Q: The target is the divalent-cation tolerance protein CutA, from unclassified Candidatus Saccharibacteria: MSRFCQVWLTVGDKDQADKIASVLLAKQLVACVRQIPTSSDFRWKGKVEHSDEIILLMESSLELFENIEEEVTKLHKYDTFVLEATPISSISKSAQKWLKDELKNV

The starting nanobody, numbered sequentially along the chain, is: QVQLVETGGGLVQPGGSLKLSCAASGSISSFFEVGWYRQAPGKQRELVATMFDDGSTYSEDSVKGRFTISRDNAKNTVYLQMNSLKPEDTAVYYCNARPKPRSLDDYWGQGTQVTVSS

In silico complex, binder last:
């Protein structure tokens, strides 16, 4: 039984967001990609930096996480990126069927 | 409205080569993404290779190094050069073109059969 999860990735610009979303959806590694504009403050090399970024919020399964990381690594501009998965403890019955139907079988 | 027509499929021996062509009825040079998918009998359609509007490309790992996507903007044509073909590459190959990143108006061709067997 698949362990469904939310997957979060932050990218630096819309072009990268669009390409990553396209590839992940085409390979059925995620069922959905929500692009959320955001403003980020973060520590980097001893300083606080600010950047306008885009959050990709996606529905997938924990079994697919390594495959997602592999594809993101090929497509992301930077060697350092934050890709995270949060298990979904409860999900509506229709969404569960949708995820099962749309995600790649492993 | 754009129509896509694939040609160049056929029967080829393992290790052989084919070049697929996808002719568009109108300009696709400004489209976000153009590419190739394939579907083997009883399997889901899968991405093979794609080219984005800035010219960068993506290829599925199983074809990387063997297949090359390219385009000729003057002819409104996208190509898939397929080398070192294997029986596993046997499928119907489809051209796909997407005008915008989040468009639901993808254009698909009718497909061309590629068969790799002795």
């Amino acid at each position: 039984m698949s362990r469904f999860c939310q997957v979060w990735l932050t990218v630096g610009d819309k072009d990268q967001a669009d390409k990553i979303a396209s590839v992940l959806l085409a390979k059925q590694l995620v069922a959905c990609v929500r692009q959320i504009p955001t403003s980020s403050d973060f520590r980097w090399k001893g300083k606080v930096e600010h950047s306008d970024e885009i959050i990709l919020l996606m529905e997938s399964s924990l079994e697919l996480f390594e495959n997602i990381e592999e594809e993101v690594t090929k497509l992301h501009k930077y060697d350092t990126f934050v890709l995270e998965a949060t298990p979904i403890s409860s999900i509506s019955k229709s969404a569960q069927k949708w995820l099962k139907d749309e995600l790649k079988n492993v | 409205q754009v129509q896509l027509v694939e040609t160049g499929g056929g029967l080829v021996q393992p290790g052989g080569s084919l070049k697929l062509s996808c002719a568009a009825s109108g300009s696709i040079s400004s489209f976000f993404e153009v590419g190739w998918y394939r579907q083997a009998p009883g399997k889901q359609r899968e991405l093979v290779a794609t080219m984005f509007d800035d010219g960068s490309t993506y290829s599925e790992d199983s074809v990387k190094g063997r297949f090359t996507i390219s385009r000729d903007n003057a002819k409104n044509t996208v190509y898939l050069q397929m080398n070192s073909l294997k029986p596993e590459d046997t499928a119907v190959y489809y051209c796909n073109a997407r005008p915008k990143p989040r468009s639901l108006d993808d254009y698909w061709g009718q497909g061309t059969q590629v068969t790799v067997s002795s």

A: Every structure and binding effect here is a computer prediction, not a measurement.

Q: Give a verdict on Y58H in the binder's CDR2: is predicted binding tighter, looser or the same?

A: Much looser. Y58 lies against the target's V23, K27 and E71 and hydrogen-bonds to the last two. Histidine yields no reliable pose, perhaps because its smaller ring cannot span that helical surface. The starting design remains the baseline.

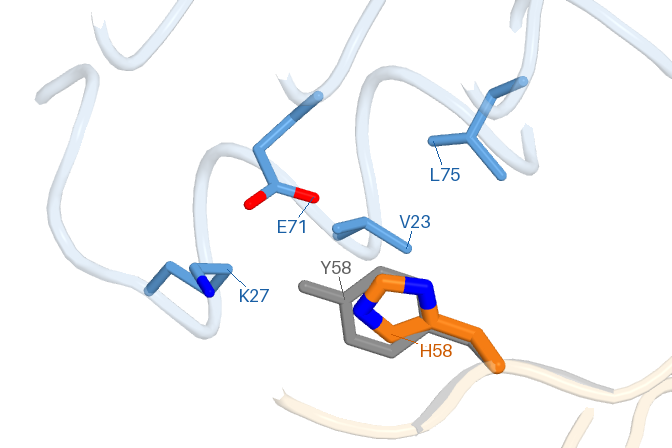
Y58H near the target's V23, K27, E71 and L75, with the old side chain gray, the new one orange and target residues blue. Throughout, dashed lines are the polar contacts of just the one model drawn; the discussion ignores those that don't recur across predictions.

Q: Does D53S, in CDR2, reduce predicted affinity for the target?

A: No, it raises it. D53 sits near the target's D15, negative against negative. Serine makes no lasting contact, and the binder's F32 loses touch with the target's K19, so the gain probably comes from relieving repulsion. D53S joins the baseline.

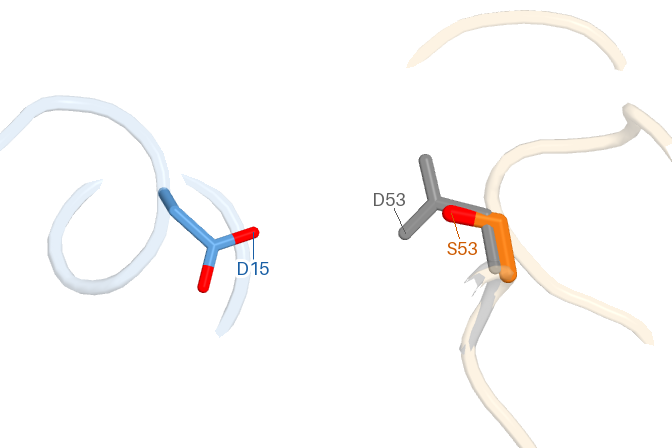
D53S beside the target's D15.

Q: Does the neighboring D54I cost us anything in modelled binding?

A: Yes, a great deal. D54 is also near the target's D15, but it forms a salt bridge with the target's K19. Isoleucine cannot pair with that charge, which may be why the complex has no dependable pose. D54 stays.

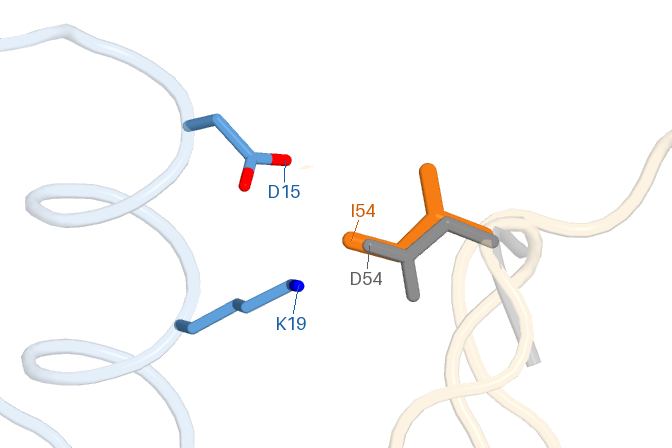
D54I with the target's D15 and K19.

Q: And Y58D: tighter, looser or the same in the prediction?

A: Far looser, with no trustworthy pose. Aspartate gives up the ring that covers the target's V23 and K27, and would probably put a negative charge near its E71. The baseline is unchanged.

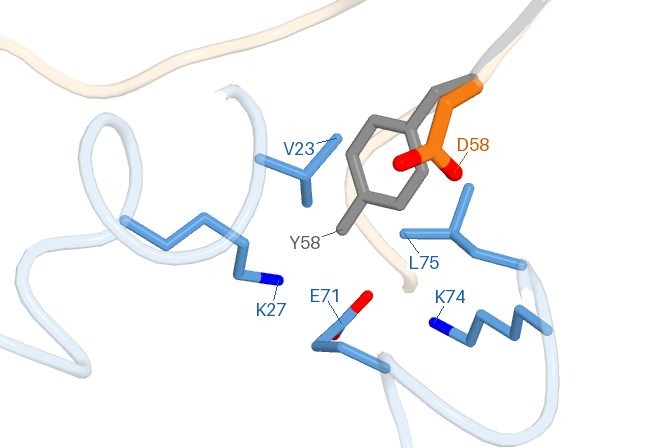
Y58D among the target's V23, K27, E71, K74 and L75.

Q: Does Y58W, together with R102H in CDR3, reduce computed affinity?

A: No, the pair raises it. Tryptophan keeps tyrosine's packing and its hydrogen bond to the target's E71, drops the bond to K27, and reaches L75 too. R102 has a salt bridge to the target's D18 and a hydrogen bond to Q35, but sits near the positive K14. Histidine trades all that for a hydrogen bond to K14. Broader packing or less repulsion could explain the gain, and both edits enter the baseline.

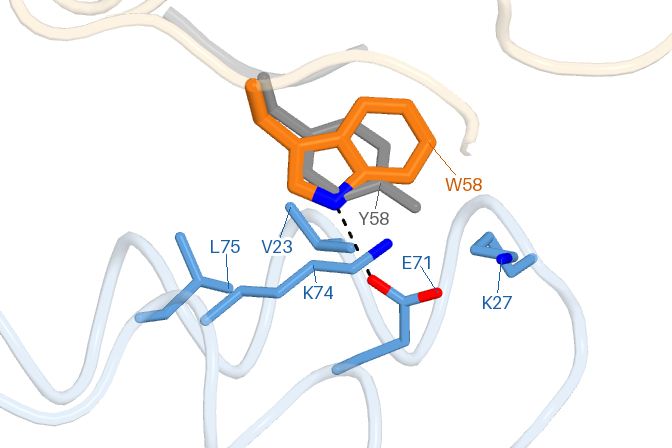
Y58W among the target's V23, K27, E71, K74 and L75.

Q: Is there a predicted binding cost to S56R, in CDR2?

A: Yes, a large one. S56 hydrogen-bonds to the target's K19. Arginine would bring a bulky positive group up to that lysine, a plausible reason why no convincing pose emerges. Serine stays.

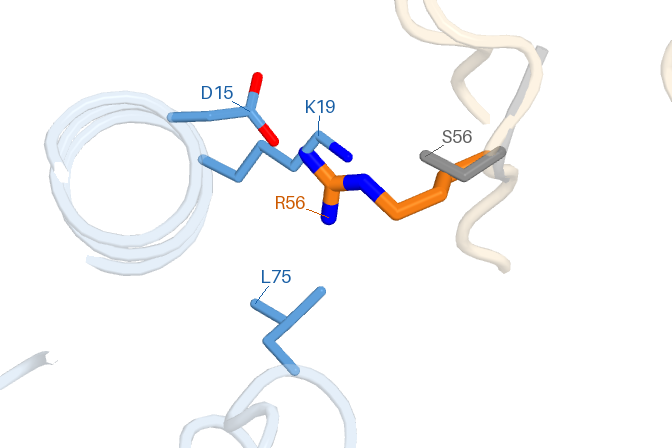
S56R near the target's D15, K19 and L75.

Q: What is the computed verdict on F32H, in CDR1, combined with W58Y?

A: Looser. F32 rests on the target's D18 and S22; histidine keeps the D18 contact and hydrogen-bonds to S22. Tyrosine at 58 holds the target's V23 and E71 but lets go of K27 and L75. The binder's R98 also loses its hydrogen bond to S22. Reduced packing may matter, but the edits cannot be judged separately, and neither is kept.

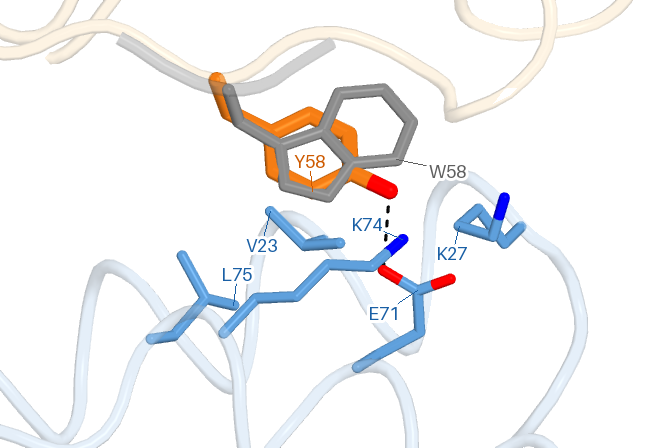
W58Y with the target's V23, K27, E71, K74 and L75.

Q: Does F52W, in CDR2, lower the expected affinity?

A: No, it raises it. Phenylalanine touches only the target's K19, while tryptophan also reaches V23 and L75. The larger ring seems to cover more of the hydrophobic patch that the binder's W58 already uses. F52W goes into the baseline.

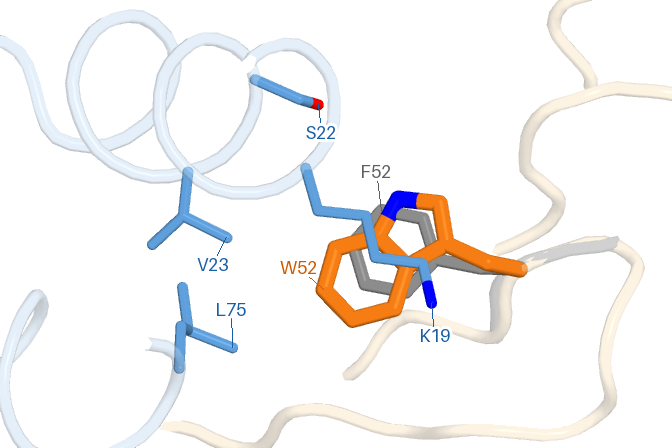
F52W with the target's K19, S22, V23 and L75.

Q: Does W52S cost us any predicted binding?

A: Yes, heavily, and the pose becomes uncertain. Serine is presumably too small and polar to replace a ring lying across the target's K19, V23 and L75. W52 stays.

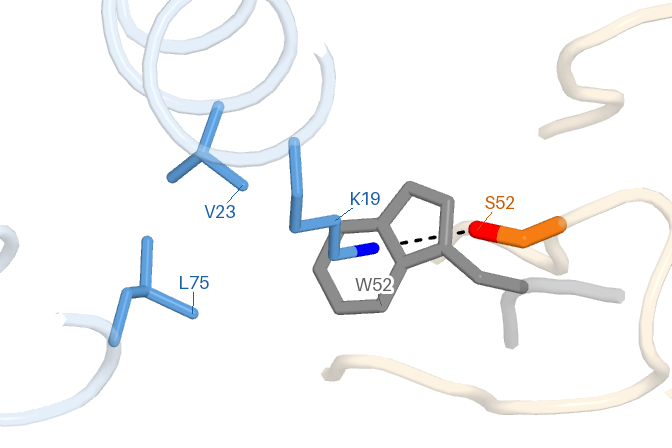
W52S near the target's K19, V23 and L75.

Q: Is D54W modelled as tighter, looser or the same?

A: Much looser, without a reliable pose. Tryptophan removes the like charge near the target's D15, but also the salt bridge to K19, and bulk is apparently no substitute. The baseline stands.

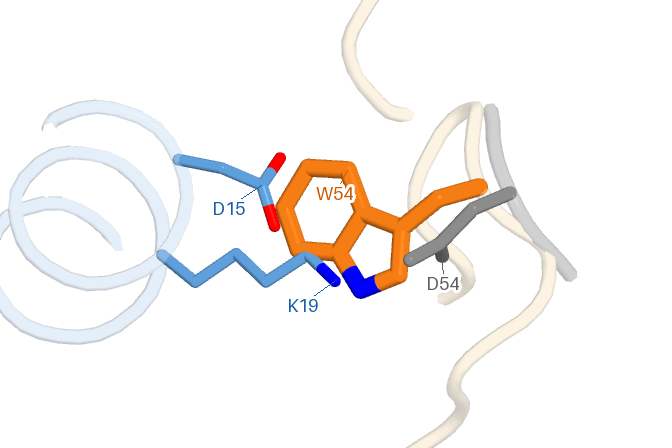
D54W beside the target's D15 and K19.

Q: Does S56E reduce predicted affinity?

A: No, it leaves it about as is. Glutamate replaces serine's hydrogen bond to the target's K19 with a salt bridge and some packing on that residue. These contacts do not explain the lack of a gain, though the lysine already has a charged partner in the binder's D54. The baseline keeps serine.

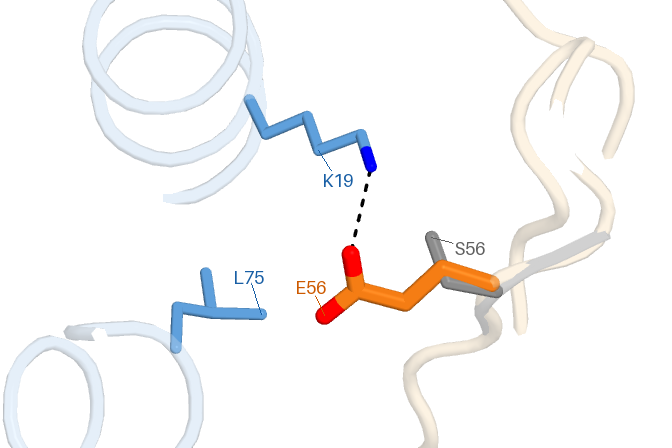
S56E with the target's K19 and L75.

Q: Does P101N, in CDR3, cost anything in computed binding?

A: Yes, binding weakens. Proline rests against the target's D18, whereas asparagine finds no stable contact, and the binder's F32 slips off the target's S22. Proline's rigidity may also help shape the loop. It stays.

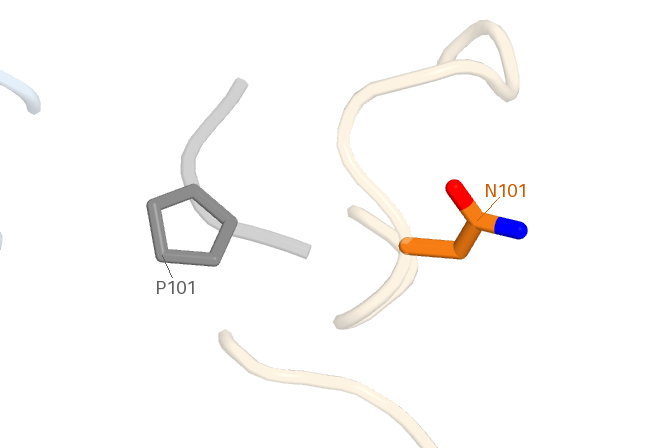
P101N in the binder, with no target residue close enough to be drawn.

Q: Give the predicted verdict on F32Q with S56N.

A: Far looser. Glutamine loses phenylalanine's packing on the target's D18 and S22, and asparagine only grazes the target's K19, where serine makes a hydrogen bond. The binder's R98 also loses its bond to S22. Either edit could be responsible, and both are dropped.

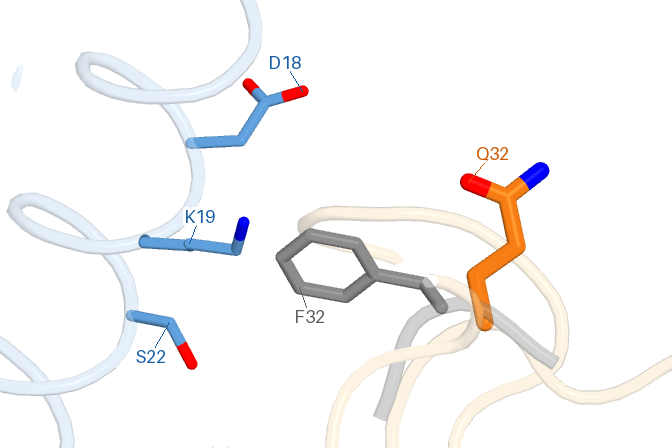
F32Q near the target's D18, K19 and S22.

Q: Do W52Y and H102R together reduce modelled affinity?

A: Yes, sharply, and no dependable pose is found. In the baseline, W52 covers the target's K19, V23 and L75, while H102 now only brushes its K14, D18 and Q35. Tyrosine may fit the hydrophobic patch poorly, and arginine may repel K14. Yet earlier designs tolerate both a smaller ring at 52 and R102, so the size of the loss is unexplained. Neither edit is kept.

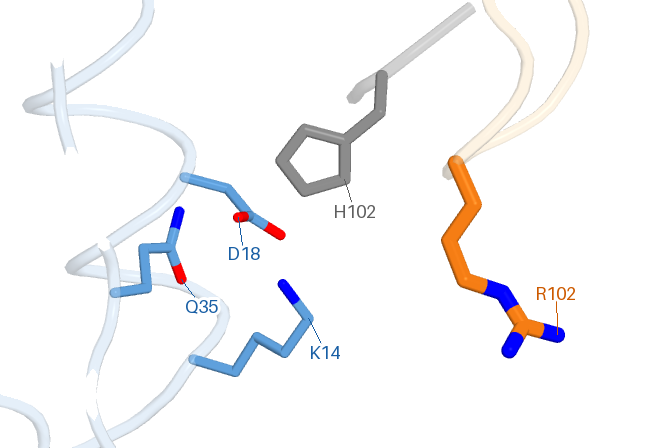
H102R near the target's K14, D18 and Q35.

Q: Is there a predicted cost to E33Q, in CDR1, with W52F?

A: Yes, binding drops. E33 hydrogen-bonds to the target's S22, which glutamine scarcely reaches, and the binder's R98 loses its bond there too. Phenylalanine at 52 keeps the target's K19 but gives up V23 and L75. Undoing the favorable F52W could be enough, so the share of E33Q is unknown. The baseline holds.

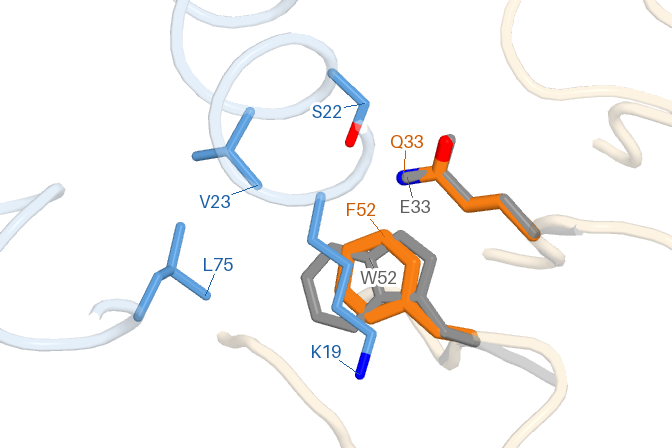
W52F and E33Q with the target's K19, S22, V23 and L75.

Q: For R98E, in CDR3, is computed binding tighter, looser or the same?

A: Much looser, with no credible pose. R98 hydrogen-bonds to the target's S22. Glutamate is shorter and oppositely charged, so it may miss that serine and repel the binder's E33, which bonds to the same residue. R98 stays.

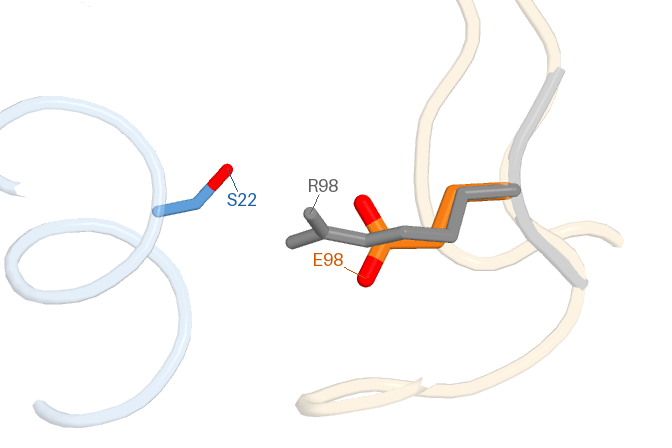
R98E beside the target's S22.

Q: Does D54H reduce the expected affinity?

A: Yes, greatly, and the pose is again uncertain. Histidine is polar but, like isoleucine and tryptophan, offers no negative charge to the target's K19. That shared lack suggests the salt bridge outweighs any repulsion from the target's D15. D54 stays.

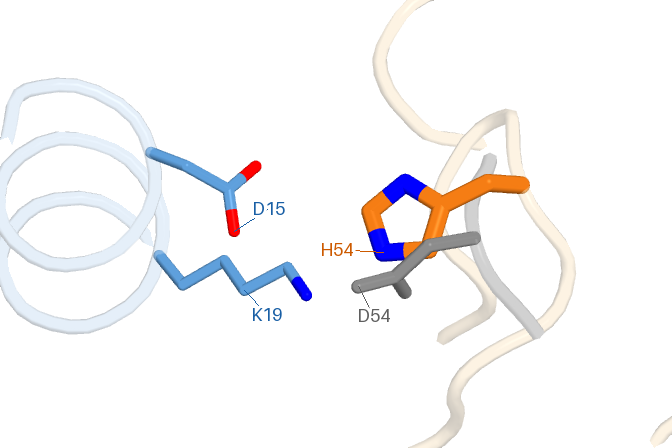
D54H with the target's D15 and K19.

Q: Which design is best overall?

A: The baseline carrying F52W, D53S, Y58W and R102H. It is predicted to bind far better than the start, with a confidently modelled interface: QVQLVETGGGLVQPGGSLKLSCAASGSISSFFEVGWYRQAPGKQRELVATMWSDGSTWSEDSVKGRFTISRDNAKNTVYLQMNSLKPEDTAVYYCNARPKPHSLDDYWGQGTQVTVSS

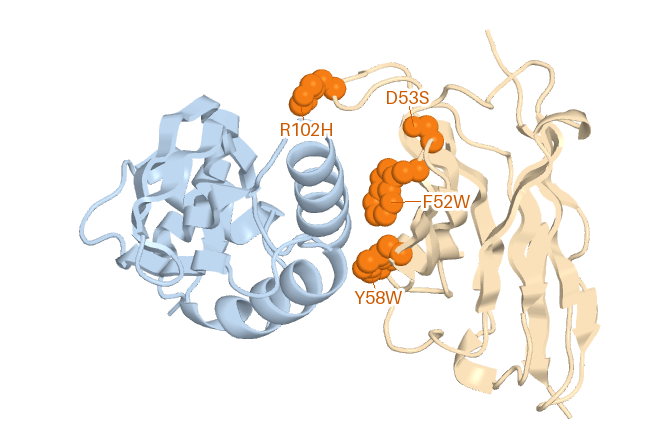
The whole final complex, with the target pale blue, the binder pale orange and side chains that differ from the start as orange spheres.

Q: What does this target want from a binder?

A: The predictions favor large aromatic rings at binder positions 52 and 58, over the target's V23 and L75. Tryptophan is best supported at 52, where it helps on its own; at 58 it helps as part of a pair. The target's K19 calls for aspartate at binder position 54, with serine or glutamate at 56. Position 53, near the target's D15, does better with neutral serine than with aspartate.

Around the target's D18 and S22, the predictions favor keeping the binder's P101 for packing and R98 for hydrogen bonding. The binder's F32, E33 and H102 belong to the best design too, though none is tested alone. Its framework residues E60 and D61 form salt bridges with the target's K27 and K74, but are never varied.

The changes to avoid, on these predictions, are small polar side chains at 52 or 58, losing the acid at 54, arginine at 56 and charge reversal at 98.